The starting design is a nanobody modelled against an HMA domain-containing protein from Flavobacteriaceae.

Target: MCFLDLTFQEYFKTNPMKLSLAKIPVQNRFCRKCSSQIKSELLKIQDITNVNLYPTDSLVVFSFIKANELSVALNILTALGYPPQGDRVNAKFISPICSCF

Starting nanobody: DVQLVESGGGLVQPGGSLRLSCAASGFTISKYKAGWFRQAPGKEREFIGAILPGTRVTYYAVSEKGRFTISRDNSKNTLYLQMNSLRPEDTAVYYCAAHRRISYVSYSEEDYDYWGQGTLVTVSS

Co-folded model of the target and the binder:
């Protein structure tokens, strides 16, 4: 990659290395046992920290730094069977990794 | 044509709660990244958080310490900011804003195309 994205450069000028907190309600349910598996996958993403999962609310929460990290996290969640609520992807046709239900 | 109108500001006691509303007209707010900023007297406008278009995904400046929650009601074309555990330092004019770019995490006011007039929140005993 020969050039940094101008949008990415502009981001760092205005908010260098600031943590952001993401709150992601997902379409499918997961149990407490499956939470550790989902957390493990999200922690593989660079700069993602403080991952907390709330099965009662079908909610995924984490801290991130770079804009693309949120996008990567959303894609990973969808691949695991947890597309974000409101997403056009029909959760009925995606098998979540959690088999507790 | 395009308009954002904030409401729900007022005087509240420390430790109290308040919900701000931002009614959008002339466009469909769920198709935009929409969010909240605030400006305290003598300070620069600061980013609070935003909701991504088409989803219920939100993100926040960590300085909020989890006290604020953003939501959107698509049937009312309205954005909300729920503020809990309010402190005197939360006293500010609160603005809602909207931006069409979906793939860009934005903390800067220059990245938002449409703005409301603001609503004043005063936290004092």
């Amino acid at each position: 990659m020969c050039f940094l994205d101008l949008t990415f450069q502009e981001y760092f000028k205005t908010n260098p290395m600031k943590l952001s907190l993401a709150k992601i309600p997902v379409q499918n349910r997961f149990c407490r046992k499956c939470s550790s598996q989902i957390k493990s996958e999200l922690l593989k993403i660079q700069d993602i920290t403080n991952v907390n999962l709330y099965p009662t609310d079908s909610l995924v929460v984490f801290s991130f730094i770079k804009a693309n990290e949120l996008s990567v996290a959303l894609n990973i969640l969808t691949a695991l069977g947890y597309p974000p609520q409101g997403d056009r992807v029909n959760a009925k046709f995606i098998s979540p990794i959690c088999s507790c239900f | 044509d395009v308009q954002l109108v904030e409401s729900g500001g007022g005087l509240v006691q420390p430790g109290g709660s308040l919900r701000l509303s931002c009614a959008a007209s002339g466009f469909t707010i769920s198709k935009y990244k929409a969010g909240w900023f605030r400006q305290a007297p003598g300070k620069e406008r600061e980013f609070i958080g935003a909701i991504l278009p088409g989803t219920r995904v939100t993100y926040y400046a960590v300085s909020e310490k989890g006290r604020f929650t953003i939501s959107r009601d698509n049937s009312k074309n309205t954005l909300y900011l729920q503020m809990n555990s309010l402190r005197p330092e939360d006293t500010a004019v609160y603005y809602c804003a909207a931006h069409r770019r979906i793939s860009y995490v934005s903390y800067s006011e220059e990245d938002y195309d449409y703005w409301g007039q603001g609503t004043l929140v005063t936290v004092s005993s």

Residues are numbered sequentially along each chain, not by an antibody scheme. The nanobody's CDR2 and adjoining framework lie along a target strand, with binder T58 and Y60 making backbone hydrogen bonds to target K23 and L21. Binder R56 reaches a target loop at Q85, while V105 in CDR3 rests against target F64 and A67. All structures and binding effects here are computed, and only experiments could confirm them.

Each variant is made from, and compared with, the best nanobody so far, called the parent sequence.

V105->L enlarges the side chain resting on target F64 and A67. In the model, it seems to hurt binding. Leucine keeps both contacts and adds target L70, but the pose shifts, suggesting that the extra bulk unseats the nanobody.

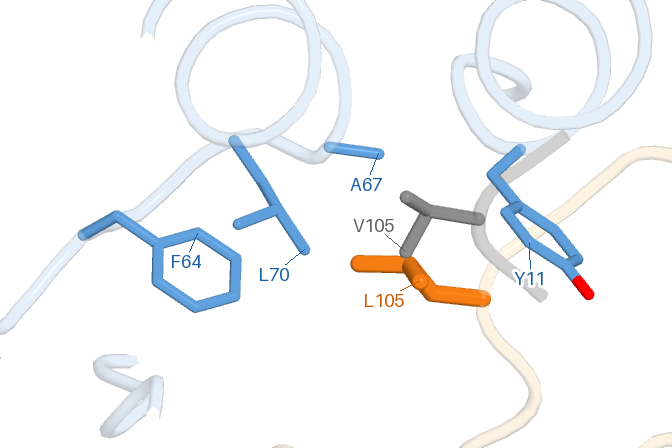
V105->L, with the old side chain gray, the new one orange, and target residues including F64, A67 and L70 blue. Here and below, any dashes link polar atoms that lie close in one sampled model; the text follows the consensus of the predictions, so the two can differ.

T58->M changes a residue whose backbone pairs with target K23. Against the parent sequence, this variant loses on predicted affinity. The hydrogen bond survives in a shifted pose. Threonine's branched side chain favors extended strands and may support the pairing better.

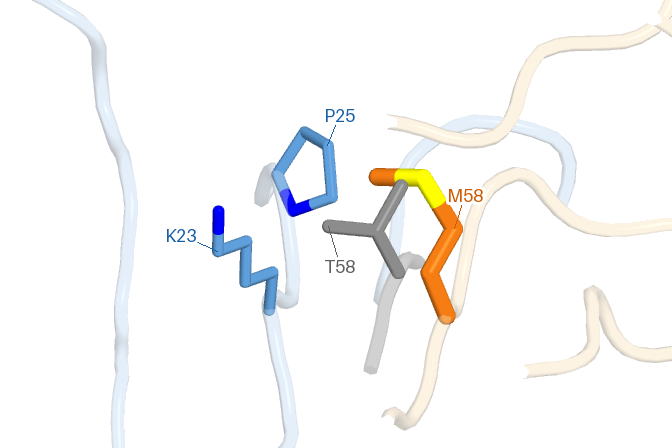
T58->M beside target K23 and P25.

Y59->R, Y104->F and Y107->F come together. Y59 lies against target F64, Y104 has no stable contact, and Y107 touches and hydrogen-bonds to target S20. The combination appears highly unfavorable to modelled binding. No reliable pose emerges, though placing a charge against phenylalanine is one plausible cost.

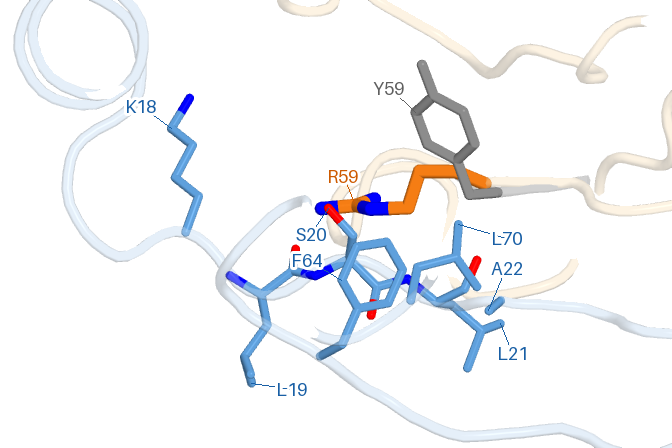
Y59->R overlaid on the parent pose, near target L21 and F64.

R56->D reverses the charge of a residue that touches target P25 and hydrogen-bonds to Q85. It is predicted to hurt binding badly, and the complex cannot be placed with confidence. Aspartate probably cannot replace the packing of arginine's long hydrocarbon stem.

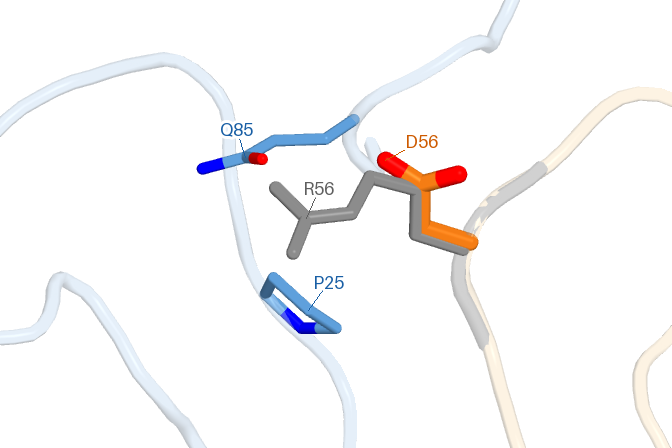
R56->D overlaid on the parent pose, near target P25 and Q85.

R56->S, S103->P and Y107->G alter the partner of target P25 and Q85, a residue without steady contact, and the partner of target S20, respectively. This variant loses heavily on computed affinity. Its pose is uncertain, perhaps because two large contacting side chains are gone or CDR3 changes shape.

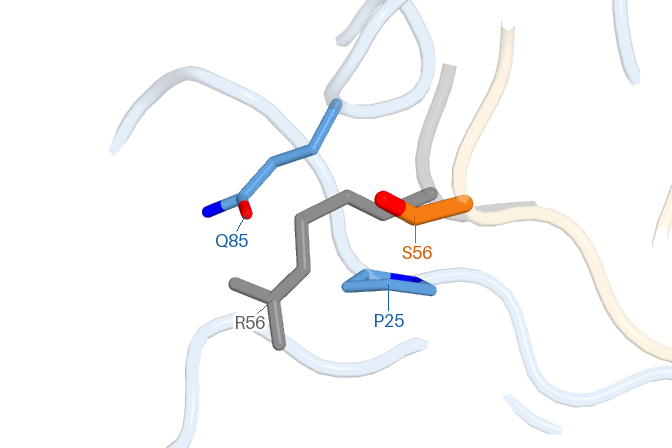
R56->S beside target P25 and Q85.

In L52->D, T58->F and Y107->R, the original leucine grazes target L70 and L74, the threonine pairs with target K23, and the tyrosine bonds to target S20. Together they look very unfavorable to predicted binding. With no dependable pose, the cause is unclear, although aspartate is a poor chemical match for two leucines.

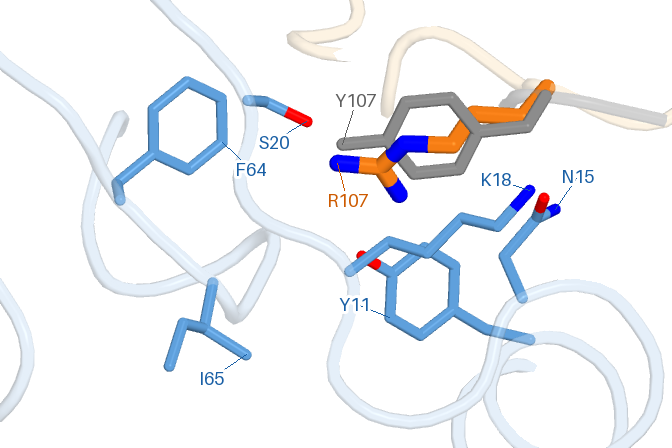
Y107->R overlaid on the parent pose, near target K18, S20 and F64.

V57->I extends a side chain nestled against target I24 and P84, while R101->F and S108->E change residues with no lasting contact. The set seems to hurt modelled binding greatly. No convincing pose remains, so crowding at position 57 cannot be separated from effects on CDR3.

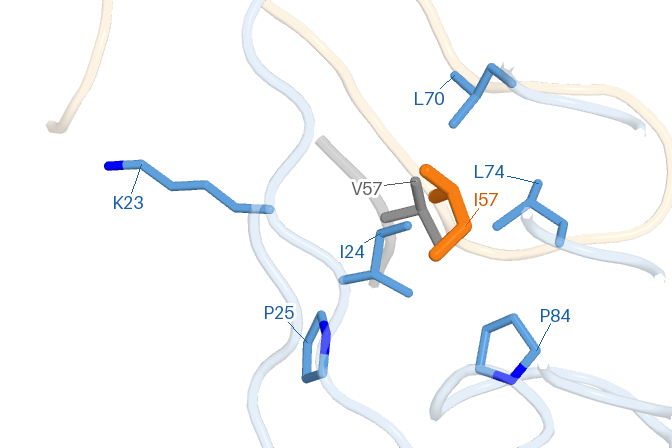
V57->I among target I24, P25 and P84.

R56->Y and V105->A put a ring beside target P25 and Q85 and a smaller group beside target F64 and A67. This variant wins on predicted affinity and becomes the parent sequence. Y56 keeps the backbone bond and lies against target Q85 and G86, while A105 retains target A67. The pose shifts, and binder Y104 meets target S71 and L74. Better loop packing and reduced bulk could both contribute, but neither mutation is tested alone.

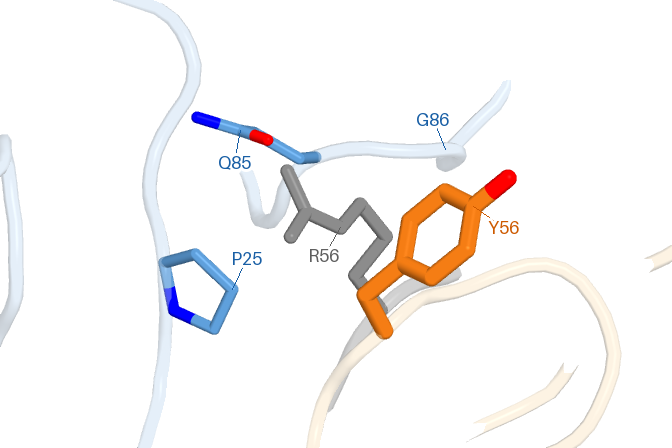
R56->Y beside target P25, Q85 and G86.

V57->Y replaces the valine against target I24 and P84. Placed in the parent sequence, it appears strongly unfavorable to computed binding. The model finds no trustworthy pose, and the ring is probably too large for this space.

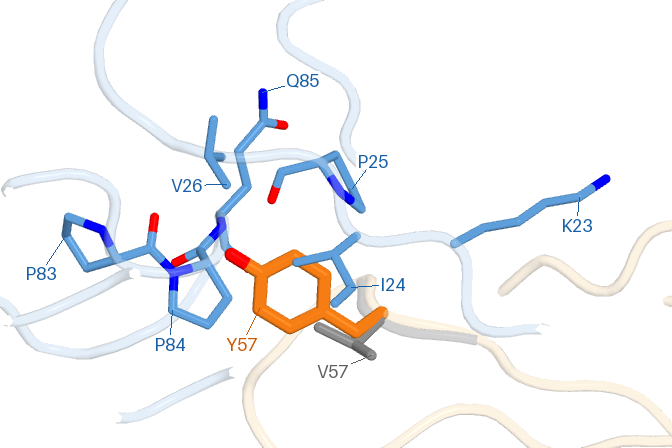
V57->Y overlaid on the parent pose, near target I24 and P84.

H99->N changes a CDR3 residue with no consistent target contact. It seems to help predicted binding and is carried forward. Asparagine makes no steady contact either, and binder Y104 loses its packing against target S71 and L74. The contacts do not explain the gain.

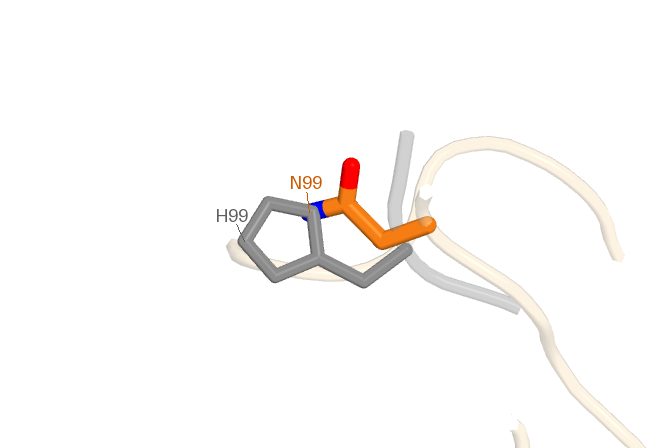
H99->N, with no target residue near enough to show.

G54->H and Y56->Q both face the target's Q85 to D87 loop, which G54 skims and Y56 rests against. The variant loses by a wide margin on modelled affinity. H54 still only skims the loop. Q56 keeps the backbone bond and touches target P25 but gives up packing against Q85 and G86, which may account for part of the loss.

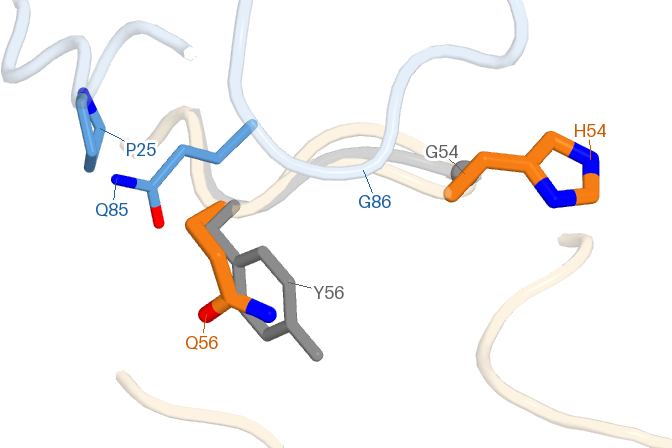
Y56->Q and G54->H near target P25, Q85 and G86.

V57->T and Y104->L replace the valine against target I24 and P84 and a tyrosine now brushing target A67 and S71. The pair looks very unfavorable to predicted binding. L104 remains peripheral, while T57 makes only glancing contact. Threonine has nearly valine's shape, so its hydroxyl may be ill suited to this nonpolar patch.

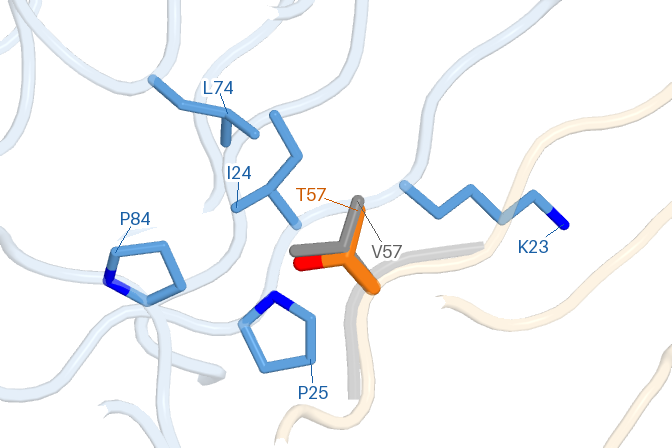
V57->T among target I24, P25 and P84.

Y56->N, V57->M and Y107->T change the residues contacting target Q85 and G86, I24 and P84, and S20, respectively. They are predicted to hurt binding severely. The pose is unresolved, possibly because several packing sites are disturbed at once.

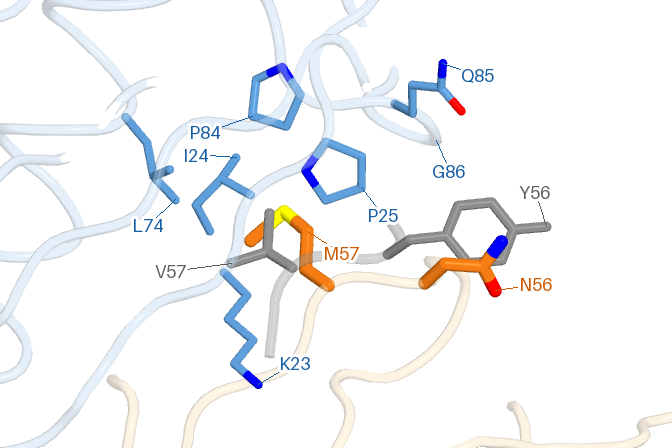
V57->M and Y56->N near target I24, P84 and Q85.

T55->N and T58->P replace one threonine lying against target P84 and D87 and another paired with target K23. This variant falls far behind on computed affinity and has no reliable pose. Proline lacks a backbone NH and tends to disrupt strand pairing, making it the likelier culprit.

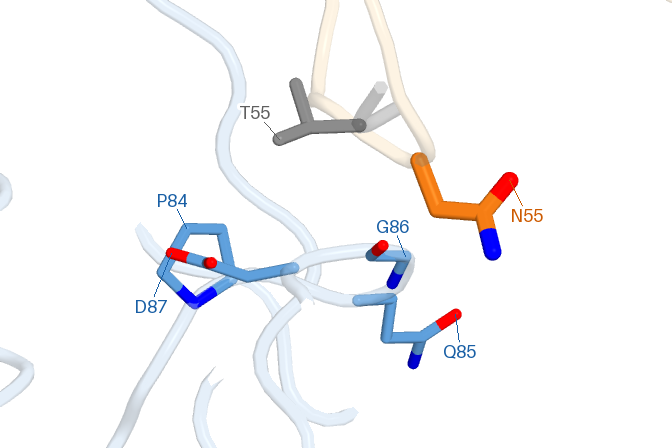
T55->N overlaid on the parent pose, near target P84 and D87.

I102->P alters a CDR3 residue that makes no steady target contact. It appears unfavorable to modelled binding. P102 gains no contact itself, though binder Y104 regains target S71 and L74, and Y107 bonds to the backbone of target I65. These additions do not explain the loss, which might reflect loop strain.

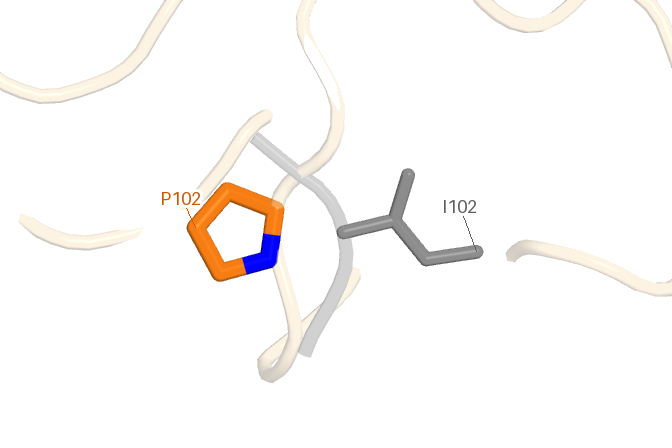
I102->P, with no target residue close enough to draw.

A105->W replaces an alanine that now touches both target F64 and A67. In the model, it seems to hurt binding. Tryptophan keeps only the A67 contact. As with leucine earlier, a large side chain appears to fit poorly here.

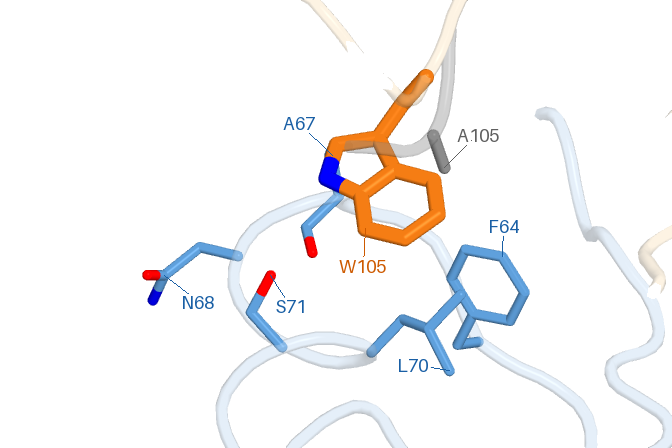
A105->W near target F64, A67 and L70.

S30->R, Y56->L and Y107->D change a CDR1 residue without steady contact, the ring against target Q85 and G86, and the ring bonded to target S20. The variant wins on predicted affinity and becomes the parent sequence. L56 keeps the backbone bond and touches both target P25 and Q85. D107 meets target M17 and hydrogen-bonds to the K18 backbone, while R30 has no stable partner. Leucine plausibly suits the nonpolar proline ring, and aspartate readily accepts backbone hydrogen bonds, but the credit cannot be divided.

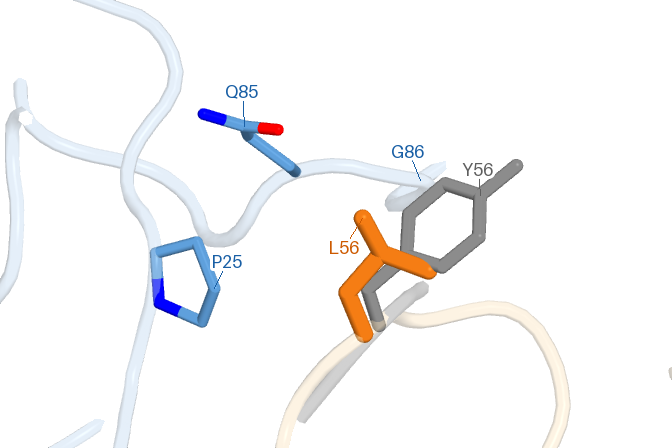
Y56->L beside target P25, Q85 and G86.

Y59->A removes a ring lying against target M17 and F64. It appears highly unfavorable to computed binding. Alanine still touches F64 but loses M17, suggesting that the ring's breadth is needed to cover this hydrophobic surface.

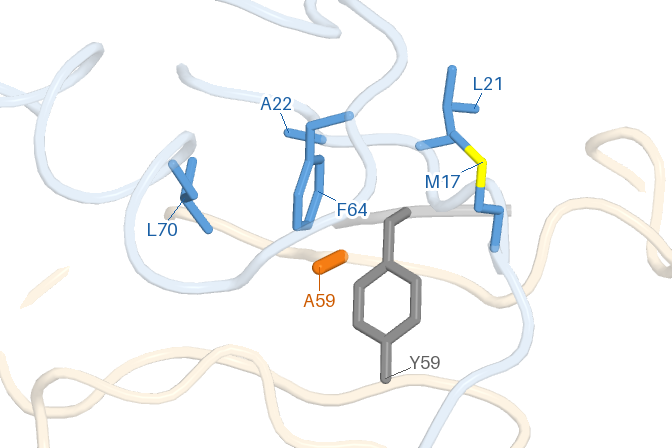
Y59->A near target M17, L21 and F64.

L56->G removes the side chain touching target P25 and Q85. It seems to hurt predicted binding greatly, leaving no dependable pose. Glycine could still form the backbone bond, so side-chain packing or a less flexible backbone probably matters too.

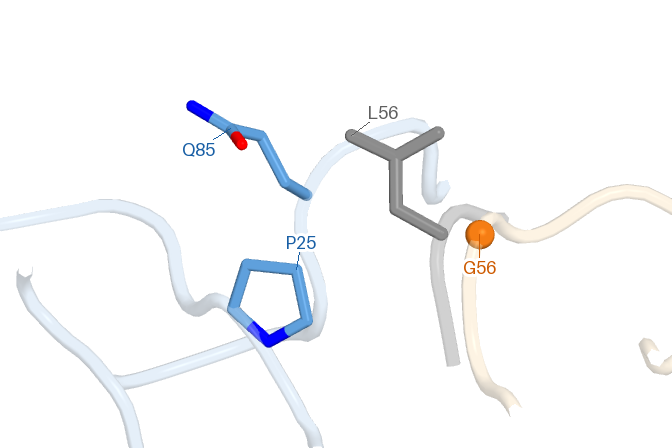
L56->G beside target P25 and Q85.

The best design carries S30->R, R56->L, H99->N, V105->A and Y107->D. It has a confidently modelled interface and is predicted to bind far better than the starting nanobody.

Final nanobody: DVQLVESGGGLVQPGGSLRLSCAASGFTIRKYKAGWFRQAPGKEREFIGAILPGTLVTYYAVSEKGRFTISRDNSKNTLYLQMNSLRPEDTAVYYCAANRRISYASDSEEDYDYWGQGTLVTVSS

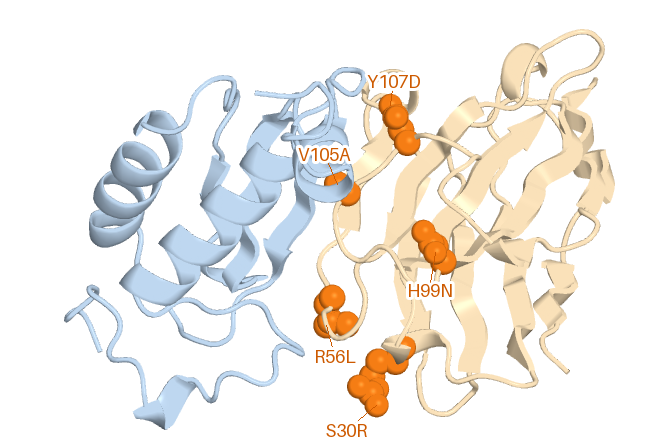
The final complex, with the target pale blue, the binder pale orange, and side chains that differ from the start as orange spheres.

The predictions favor a binder that pairs its backbone with this target: binder T58, Y60 and V62 with target K23, L21 and L19, and binder position 56 with target Q85. Around those bonds, they favor a side chain with substantial nonpolar surface at 56, such as leucine or tyrosine, a compact valine at 57, threonine at 58, and tyrosine at 59 to cover target M17 and F64. In CDR3, they favor a small residue at 105, asparagine at 99 for reasons the contacts leave open, and aspartate at 107 near the target K18 backbone, though that choice is supported only in combination. They argue against small or short polar residues at 56, extra bulk at 57, 58 or 105, and removing the ring at 59.